Scientist: The target is a histidine kinase from Nocardioides, possibly just one domain of it: MDQAEFRTIDGQIDAVARRTSHALLALDGLRRSPDPAMRLAYREVHDLVGDLGALRVTVGSLATPPRRTA

The starting design is a minibinder: MFSPEESEFERREELRELRELLEKLKRQKKTIEQLKEENDEVIEFVEEVGEEELREVLRMLRYIKEKFEALIEMFEDAIESVEEKIEELEEE

Folding the sequences together gives this model.
């Protein structure tokens, strides 16, 4: 993968991750809602933020040669 | 027993709160839809690049796509539930 391709992928994923985190903050009022559907929606966005974080780490590992090559 | 005036006040306050919640849910659903579209664009580009080193990235993006799709459906269901509650209270 060339450097321009990497920068594009990294930038796109970073933007999605940051905006999803902002969406979670906007939903904070649902975290302790008496409605279980609202609490579930909050938890699912929270979990998605975590998944995007893991994706960012995986993409970041491509910026340098892996230390753990087999 | 609550007076009619107390019951009507409580009903109007609940309607106001539900309408505010409904608007919030609609705004956040729209944001989530936009993010799903952006994630789809990343998938398309990663597929075009086609490098073996991106295989795990693509797998994770596709998993995240499924979560975005499920989340949109959850927001649709939540919106419908709130709309039904509003309709019920307006019929009283």
């Amino acid at each position: 993968m060339d450097q321009a391709e990497f920068r594009t992928i990294d930038g796109q994923i970073d933007a999605v991750a940051r905006r999803t985190s902002h969406a979670l903050l906007a939903l904070d009022g649902l975290r302790r809602s008496p409605d279980p559907a609202m609490r579930l929606a909050y938890r699912e966005v929270h979990d998605l933020v975590g998944d995007l974080g893991a994706l960012r780490v995986t993409v970041g590992s491509l910026a340098t040669p892996p230390r753990r090559t087999a | 027993m609550f007076s009619p005036e107390e019951s009507e006040f409580e009903r109007r306050e609940e309607l106001r709160e539900l309408r505010e919640l409904l608007e919030k849910l609609k705004r956040q659903k729209k944001t989530i839809e936009q993010l799903k579209e952006e994630n789809d664009e990343v998938i398309e580009f990663v597929e075009e690049v086609g490098e073996e080193e991106l295989r795990e990235v693509l797998r994770m993006l596709r998993y995240i796509k499924e979560k975005f799709e499920a989340l949109i459906e959850m927001f649709e269901d939540a919106i419908e539930s709130v709309e039904e509650k509003i309709e019920e209270l307006e019929e009283e």

Colleague: The structures and binding outcomes here are all computed predictions, not measurements.

Scientist: How do the binder substitutions glutamate 38 to asparagine and leucine 54 to proline look for binding?

Colleague: Poor; predicted binding deteriorates sharply. Binder Glu38 forms a salt bridge with target Arg19, which asparagine only grazes. Leu54, in the binder's second helix, touches target Met1 and Ile9, while proline keeps only Met1. Proline lacks a backbone amide hydrogen and may distort that helix, though either substitution could be responsible.

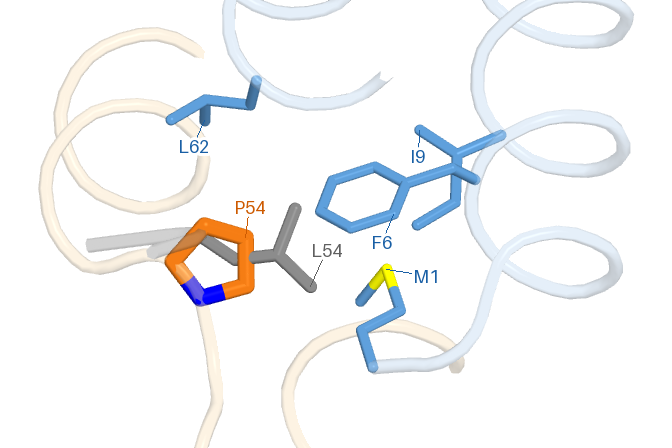
Leucine 54 to proline near target Met1 and Ile9, with the old side chain gray, the new one orange and target residues blue. In every panel, a dashed line is a polar contact in that particular model; the text follows the consensus of the predictions, so the two can differ.

Scientist: True or false: glutamine 28 to methionine with glutamate 53 to aspartate strengthens binding.

Colleague: False; predicted binding is essentially unchanged. Binder Met28 keeps glutamine's contact with target Leu27 and adds Ala23. The shorter Asp53 gives up a hydrogen bond to the backbone of target Met1 and touches Leu62 instead. These changes may be minor or may cancel, and the starting design remains the baseline.

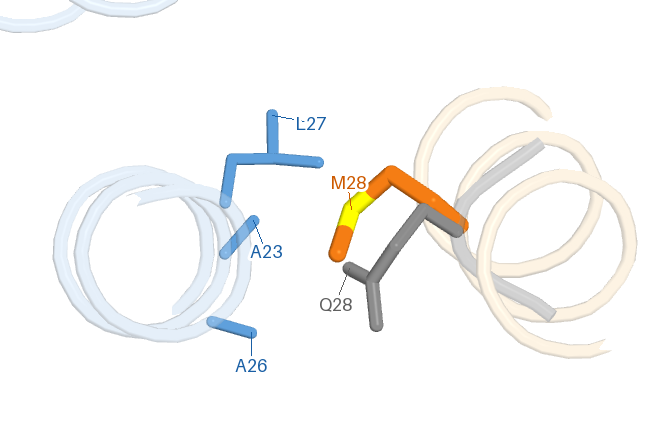
Glutamine 28 to methionine beside target Ala23, Ala26 and Leu27.

Scientist: Is it true that glutamate 38 to aspartate with leucine 71 to tryptophan binds more poorly than the baseline?

Colleague: Yes, far more poorly in the prediction. Binder Asp38 retains the salt bridge to target Arg19. Binder Leu71 rests against target Val45, and tryptophan also reaches Thr20 and Leu48, but binder Ala78 loses target Met38. The bulky ring may wedge the helices apart, although the shorter acid could also contribute.

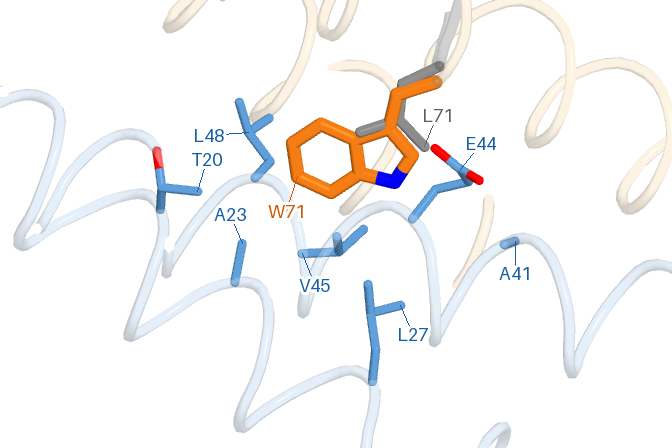
Leucine 71 to tryptophan among target Thr20, Val45 and Leu48.

Scientist: How does a mutant with leucine 61 to alanine and phenylalanine 68 to alanine look?

Colleague: Poor; modelled binding declines. In the binder's second helix, Leu61 meets target Ile13 and Leu55, and Phe68 meets target Val16 and Leu48. Ala61 only brushes Leu55, and Ala68 makes no lasting contact. Together they probably leave hollows where hydrophobic surface was buried.

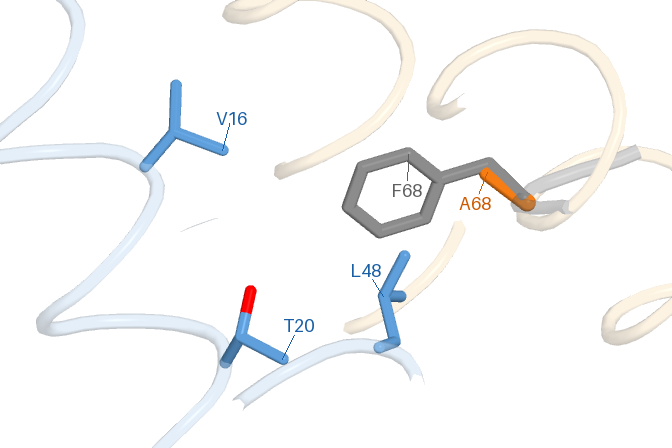
Phenylalanine 68 to alanine near target Val16, Thr20 and Leu48.

Scientist: True or false: glutamine 28 to valine with threonine 31 to tyrosine improves binding.

Colleague: False; computed binding stays about level. Binder Val28 still touches target Leu27. Binder Thr31 only skims target Ala23, whereas tyrosine lies against Ala23 and Arg19 and hydrogen bonds to the arginine. The added contacts bring no net benefit, and position 28 appears tolerant.

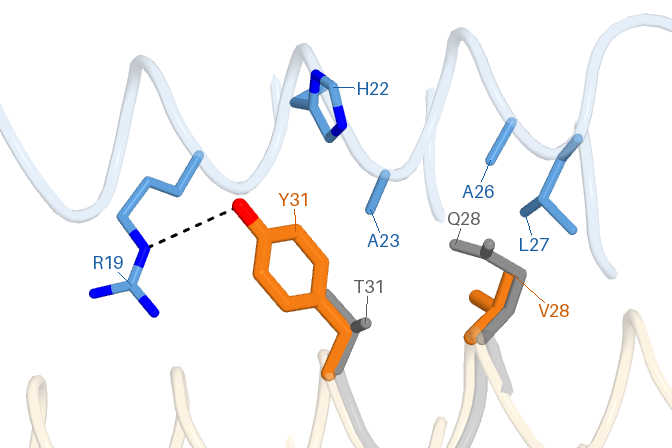
Glutamine 28 to valine and threonine 31 to tyrosine facing target Arg19, Ala23 and Leu27.

Scientist: Am I right that phenylalanine 45 to histidine with lysine 67 to histidine binds less well than the baseline?

Colleague: Yes, the predicted loss is large. Binder Phe45 covers target Glu5, Thr8 and Ile9; histidine loses Glu5 and hydrogen bonds to Gln12. Binder Lys67 has a salt bridge to target Asp51, which becomes a hydrogen bond with histidine. A more polar ring and a lost charge pair could both be costly.

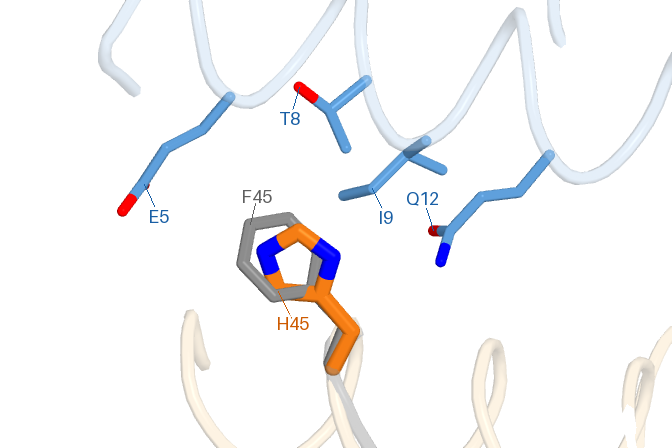
Phenylalanine 45 to histidine beside target Glu5, Thr8, Ile9 and Gln12.

Scientist: What is the outlook for phenylalanine 68 to tyrosine with methionine 74 to lysine?

Colleague: Unfavorable; binding is expected to weaken. Binder Tyr68 keeps target Leu48 and hydrogen bonds to Thr20, but loses Val16. Binder Met74 lies against target Leu40 and Glu44; lysine forms a salt bridge with Glu44 and lets go of Leu40. The new polar bonds may not repay the cost of stripping water from these groups.

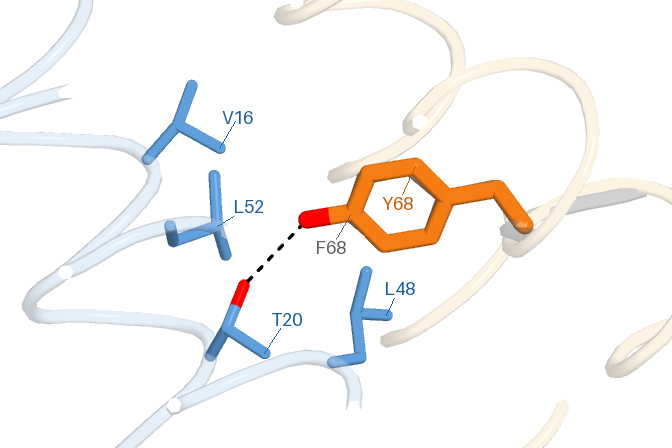
Phenylalanine 68 to tyrosine among target Val16, Thr20 and Leu48.

Scientist: True or false: glutamate 38 to glutamine with leucine 71 to lysine strengthens binding.

Colleague: False; predicted binding gets much weaker. Binder Gln38 replaces the salt bridge to target Arg19 with a hydrogen bond and touches Val16. Lys71 abandons target Val45 to pair with Glu44, while binder Ile64 and Lys67 both lose target Leu48. A charge at 71 plausibly disturbs this hydrophobic stretch, though its effect is not isolated.

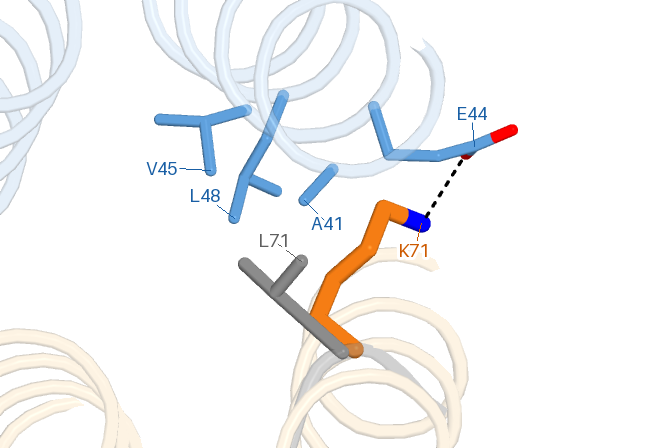
Leucine 71 to lysine near target Glu44, Val45 and Leu48.

Scientist: Is it true that valine 42 to alanine with methionine 60 to glutamine falls below the baseline?

Colleague: No, modelled binding is comparable, and the baseline stands. Binder Ala42 keeps target Gln12 but loses Ile13. Binder Met60 lies along target Ala54, Leu55 and Thr58; glutamine stays against Leu55 and hydrogen bonds to its backbone and to Thr58. This spot seems to accept a polar side chain that finds partners.

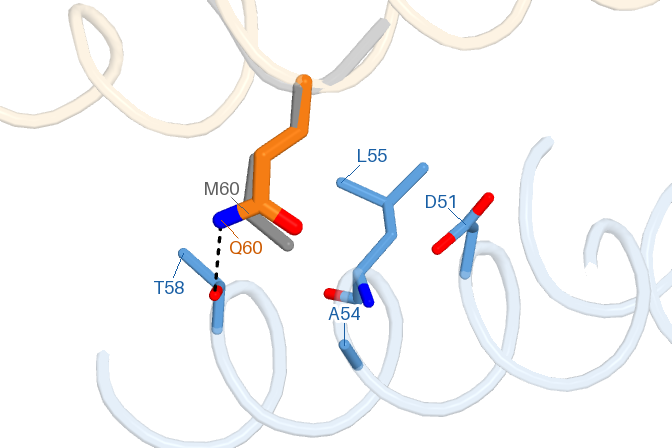
Methionine 60 to glutamine beside target Ala54, Leu55 and Thr58.

Scientist: How do leucine 35 to phenylalanine and isoleucine 64 to glutamine look?

Colleague: Very poor; predicted binding drops steeply. Binder Leu35, in the first helix, touches target Val16, Arg19 and Thr20, while Ile64 nestles among target Leu48, Asp51, Leu52 and Leu55. The mutant cannot be placed reliably on the target, so its contacts are unknown. An amide among leucines is a plausible liability, as is the larger ring.

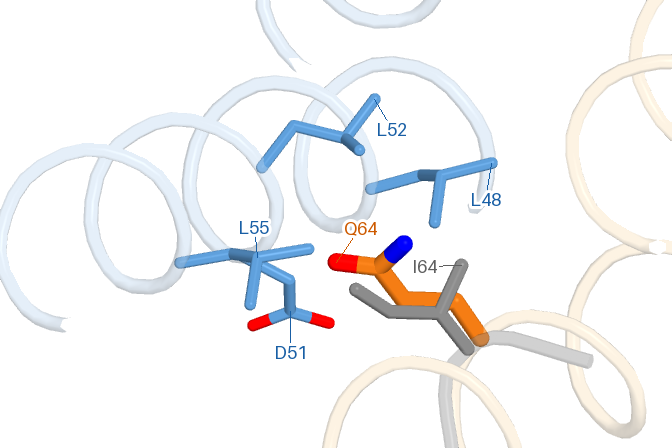
Isoleucine 64 to glutamine with target Leu48, Asp51, Leu52 and Leu55.

Scientist: True or false: leucine 35 to phenylalanine with valine 57 to threonine improves binding.

Colleague: False; computed binding is much weaker. Binder Phe35 keeps target Arg19 and Thr20 but loses Val16. Binder Val57 sits against target Val59, whereas threonine, similar in shape but polar, makes only glancing contacts. Either a poorly fitting ring or a hydroxyl in nonpolar surroundings might explain it.

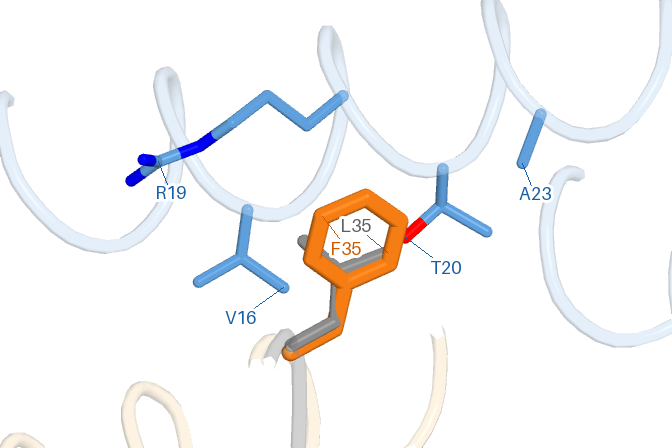
Leucine 35 to phenylalanine near target Val16, Arg19 and Thr20.

Scientist: Would you agree that glutamate 38 to glutamine with valine 49 to histidine binds more poorly than the baseline?

Colleague: Yes, it is predicted to be weaker. Binder Gln38 again trades the salt bridge to target Arg19 for a hydrogen bond. His49 keeps valine's contact with target Glu5 and adds a hydrogen bond, but binder Glu53 loses its bond to target Met1. The earlier Gln38 mutant fares worse, suggesting that Lys71 is more damaging than His49.

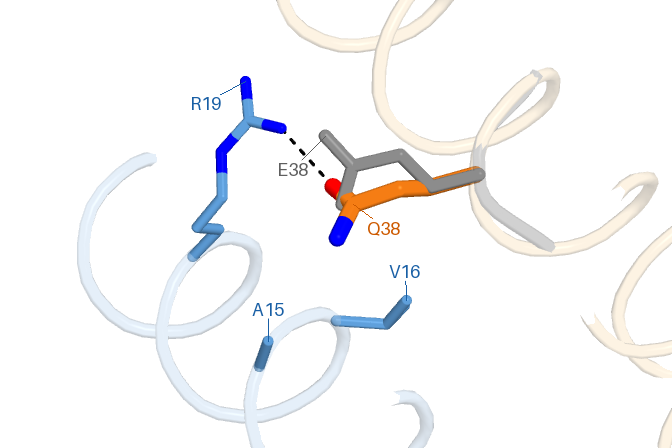
Glutamate 38 to glutamine beside target Val16 and Arg19.

Scientist: How does leucine 35 to phenylalanine look alongside phenylalanine 45 to tyrosine?

Colleague: Poor; modelled binding deteriorates greatly. Binder Phe35 touches target Arg19, Thr20 and Ala23, again missing Val16. Tyr45 retains target Thr8 and Ile9 but loses Glu5. Every mutant with Phe35 so far falls a long way, which casts suspicion on that ring without clearing its partners.

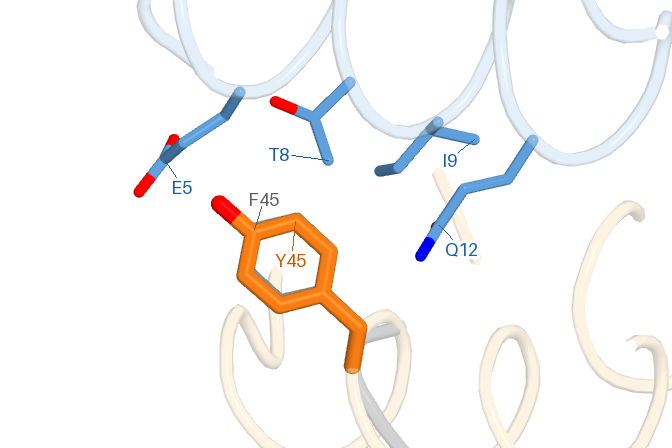
Phenylalanine 45 to tyrosine near target Glu5, Thr8 and Ile9.

Scientist: True or false: valine 46 to phenylalanine with glutamate 51 to methionine strengthens binding.

Colleague: False; binding is expected to be far weaker. Binder Val46 touches target Ile9, and Glu51, in the loop between the binder's helices, touches target Met1. The mutant's position on the target is too uncertain to read contacts from. Crowding by the ring in a valine-sized space is only a guess.

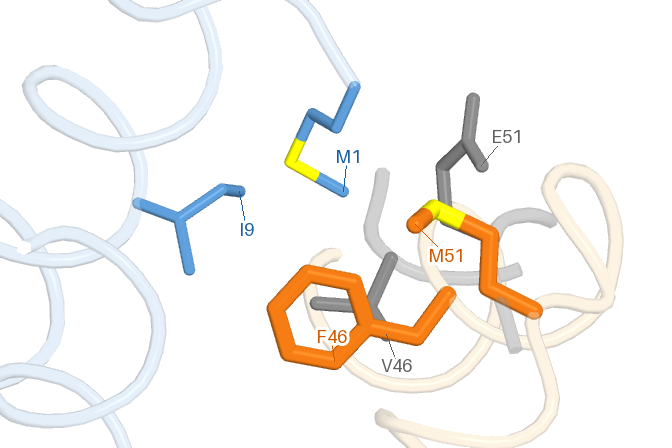
Valine 46 to phenylalanine and glutamate 51 to methionine with target Met1 and Ile9.

Scientist: Is it true that leucine 35 to isoleucine with glutamate 38 to leucine binds more poorly than the baseline?

Colleague: No, it is predicted to bind more strongly, and it becomes the baseline. Binder Ile35 keeps target Arg19 but loses Val16 and Thr20. Leu38 gives up the salt bridge and only lightly meets target Val16 and Arg19. Elsewhere, binder Val57 gains target Leu55, and Lys67 gains a salt bridge to target Glu44, while other contacts disappear.

The contacts do not readily explain the gain, and neither substitution can take sole credit. Evidently the Arg19 salt bridge is dispensable here, and losing Val16 is not enough to explain the Phe35 results.

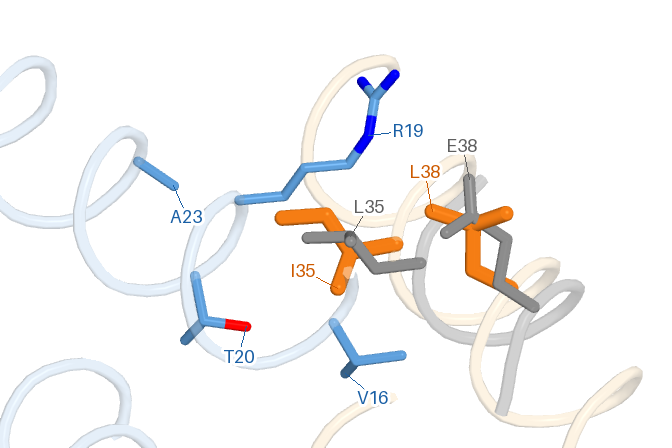
Leucine 35 to isoleucine and glutamate 38 to leucine facing target Val16, Arg19 and Thr20.

Scientist: On that baseline, how do lysine 24 to aspartate and leucine 25 to tyrosine look?

Colleague: Promising; predicted binding improves, and both are carried forward. Neither Lys24 nor Asp24 holds a persistent contact with the target in this background. Binder Leu25 just skims target Met38, whereas tyrosine settles against it. Aromatic rings pair well with methionine, which may account for the gain, although the charge reversal could act indirectly.

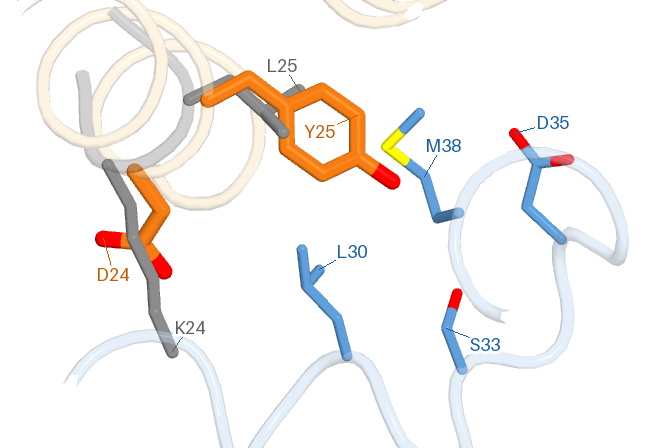
Lysine 24 to aspartate and leucine 25 to tyrosine near target Leu30, Asp35 and Met38.

Scientist: Which design comes out best overall?

Colleague: The one carrying Asp24, Tyr25, Ile35 and Leu38, which has a confidently modelled interface and is predicted to bind better than the start: MFSPEESEFERREELRELRELLEDYKRQKKTIEQIKELNDEVIEFVEEVGEEELREVLRMLRYIKEKFEALIEMFEDAIESVEEKIEELEEE

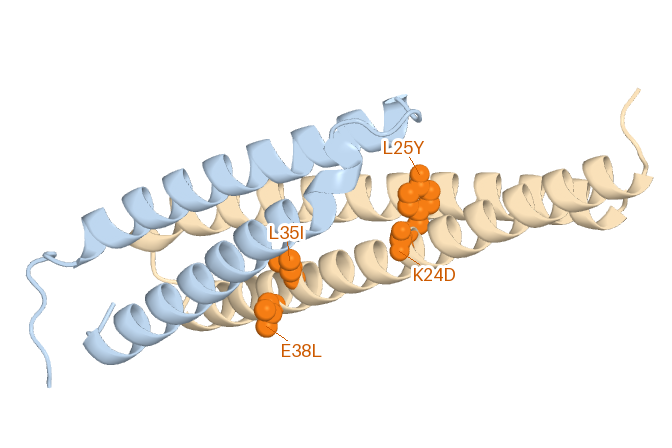
The final complex, with the target pale blue, the binder pale orange and side chains that differ from the start as orange spheres.

Scientist: So what does this target want from a binder?

Colleague: The predictions favor a long, mostly hydrophobic face, though paired substitutions leave each position's role an inference. On the binder's second helix, that means Leu54 at target Met1 and Ile9, Val57, Leu61 and Ile64 around target Leu55, Phe68 at target Leu48, and Leu71 at target Val45, with Lys67 pairing with target Glu44 and Asp51. On the first helix, they favor Phe45 and Val46 over target Ile9, aliphatic side chains at 35 and 38 beside target Arg19, and tyrosine at 25 against target Met38. Binder positions 28, 31, 42, 53 and 60 appear more forgiving.

They disfavor mutants with bulky rings at binder positions 35, 46 or 71, proline at 54, alanines at 61 and 68, or added polarity at 45, 57, 64, 68 or 71. Swapping hydrophobic contact for a new hydrogen bond or salt bridge at best breaks even in these predictions.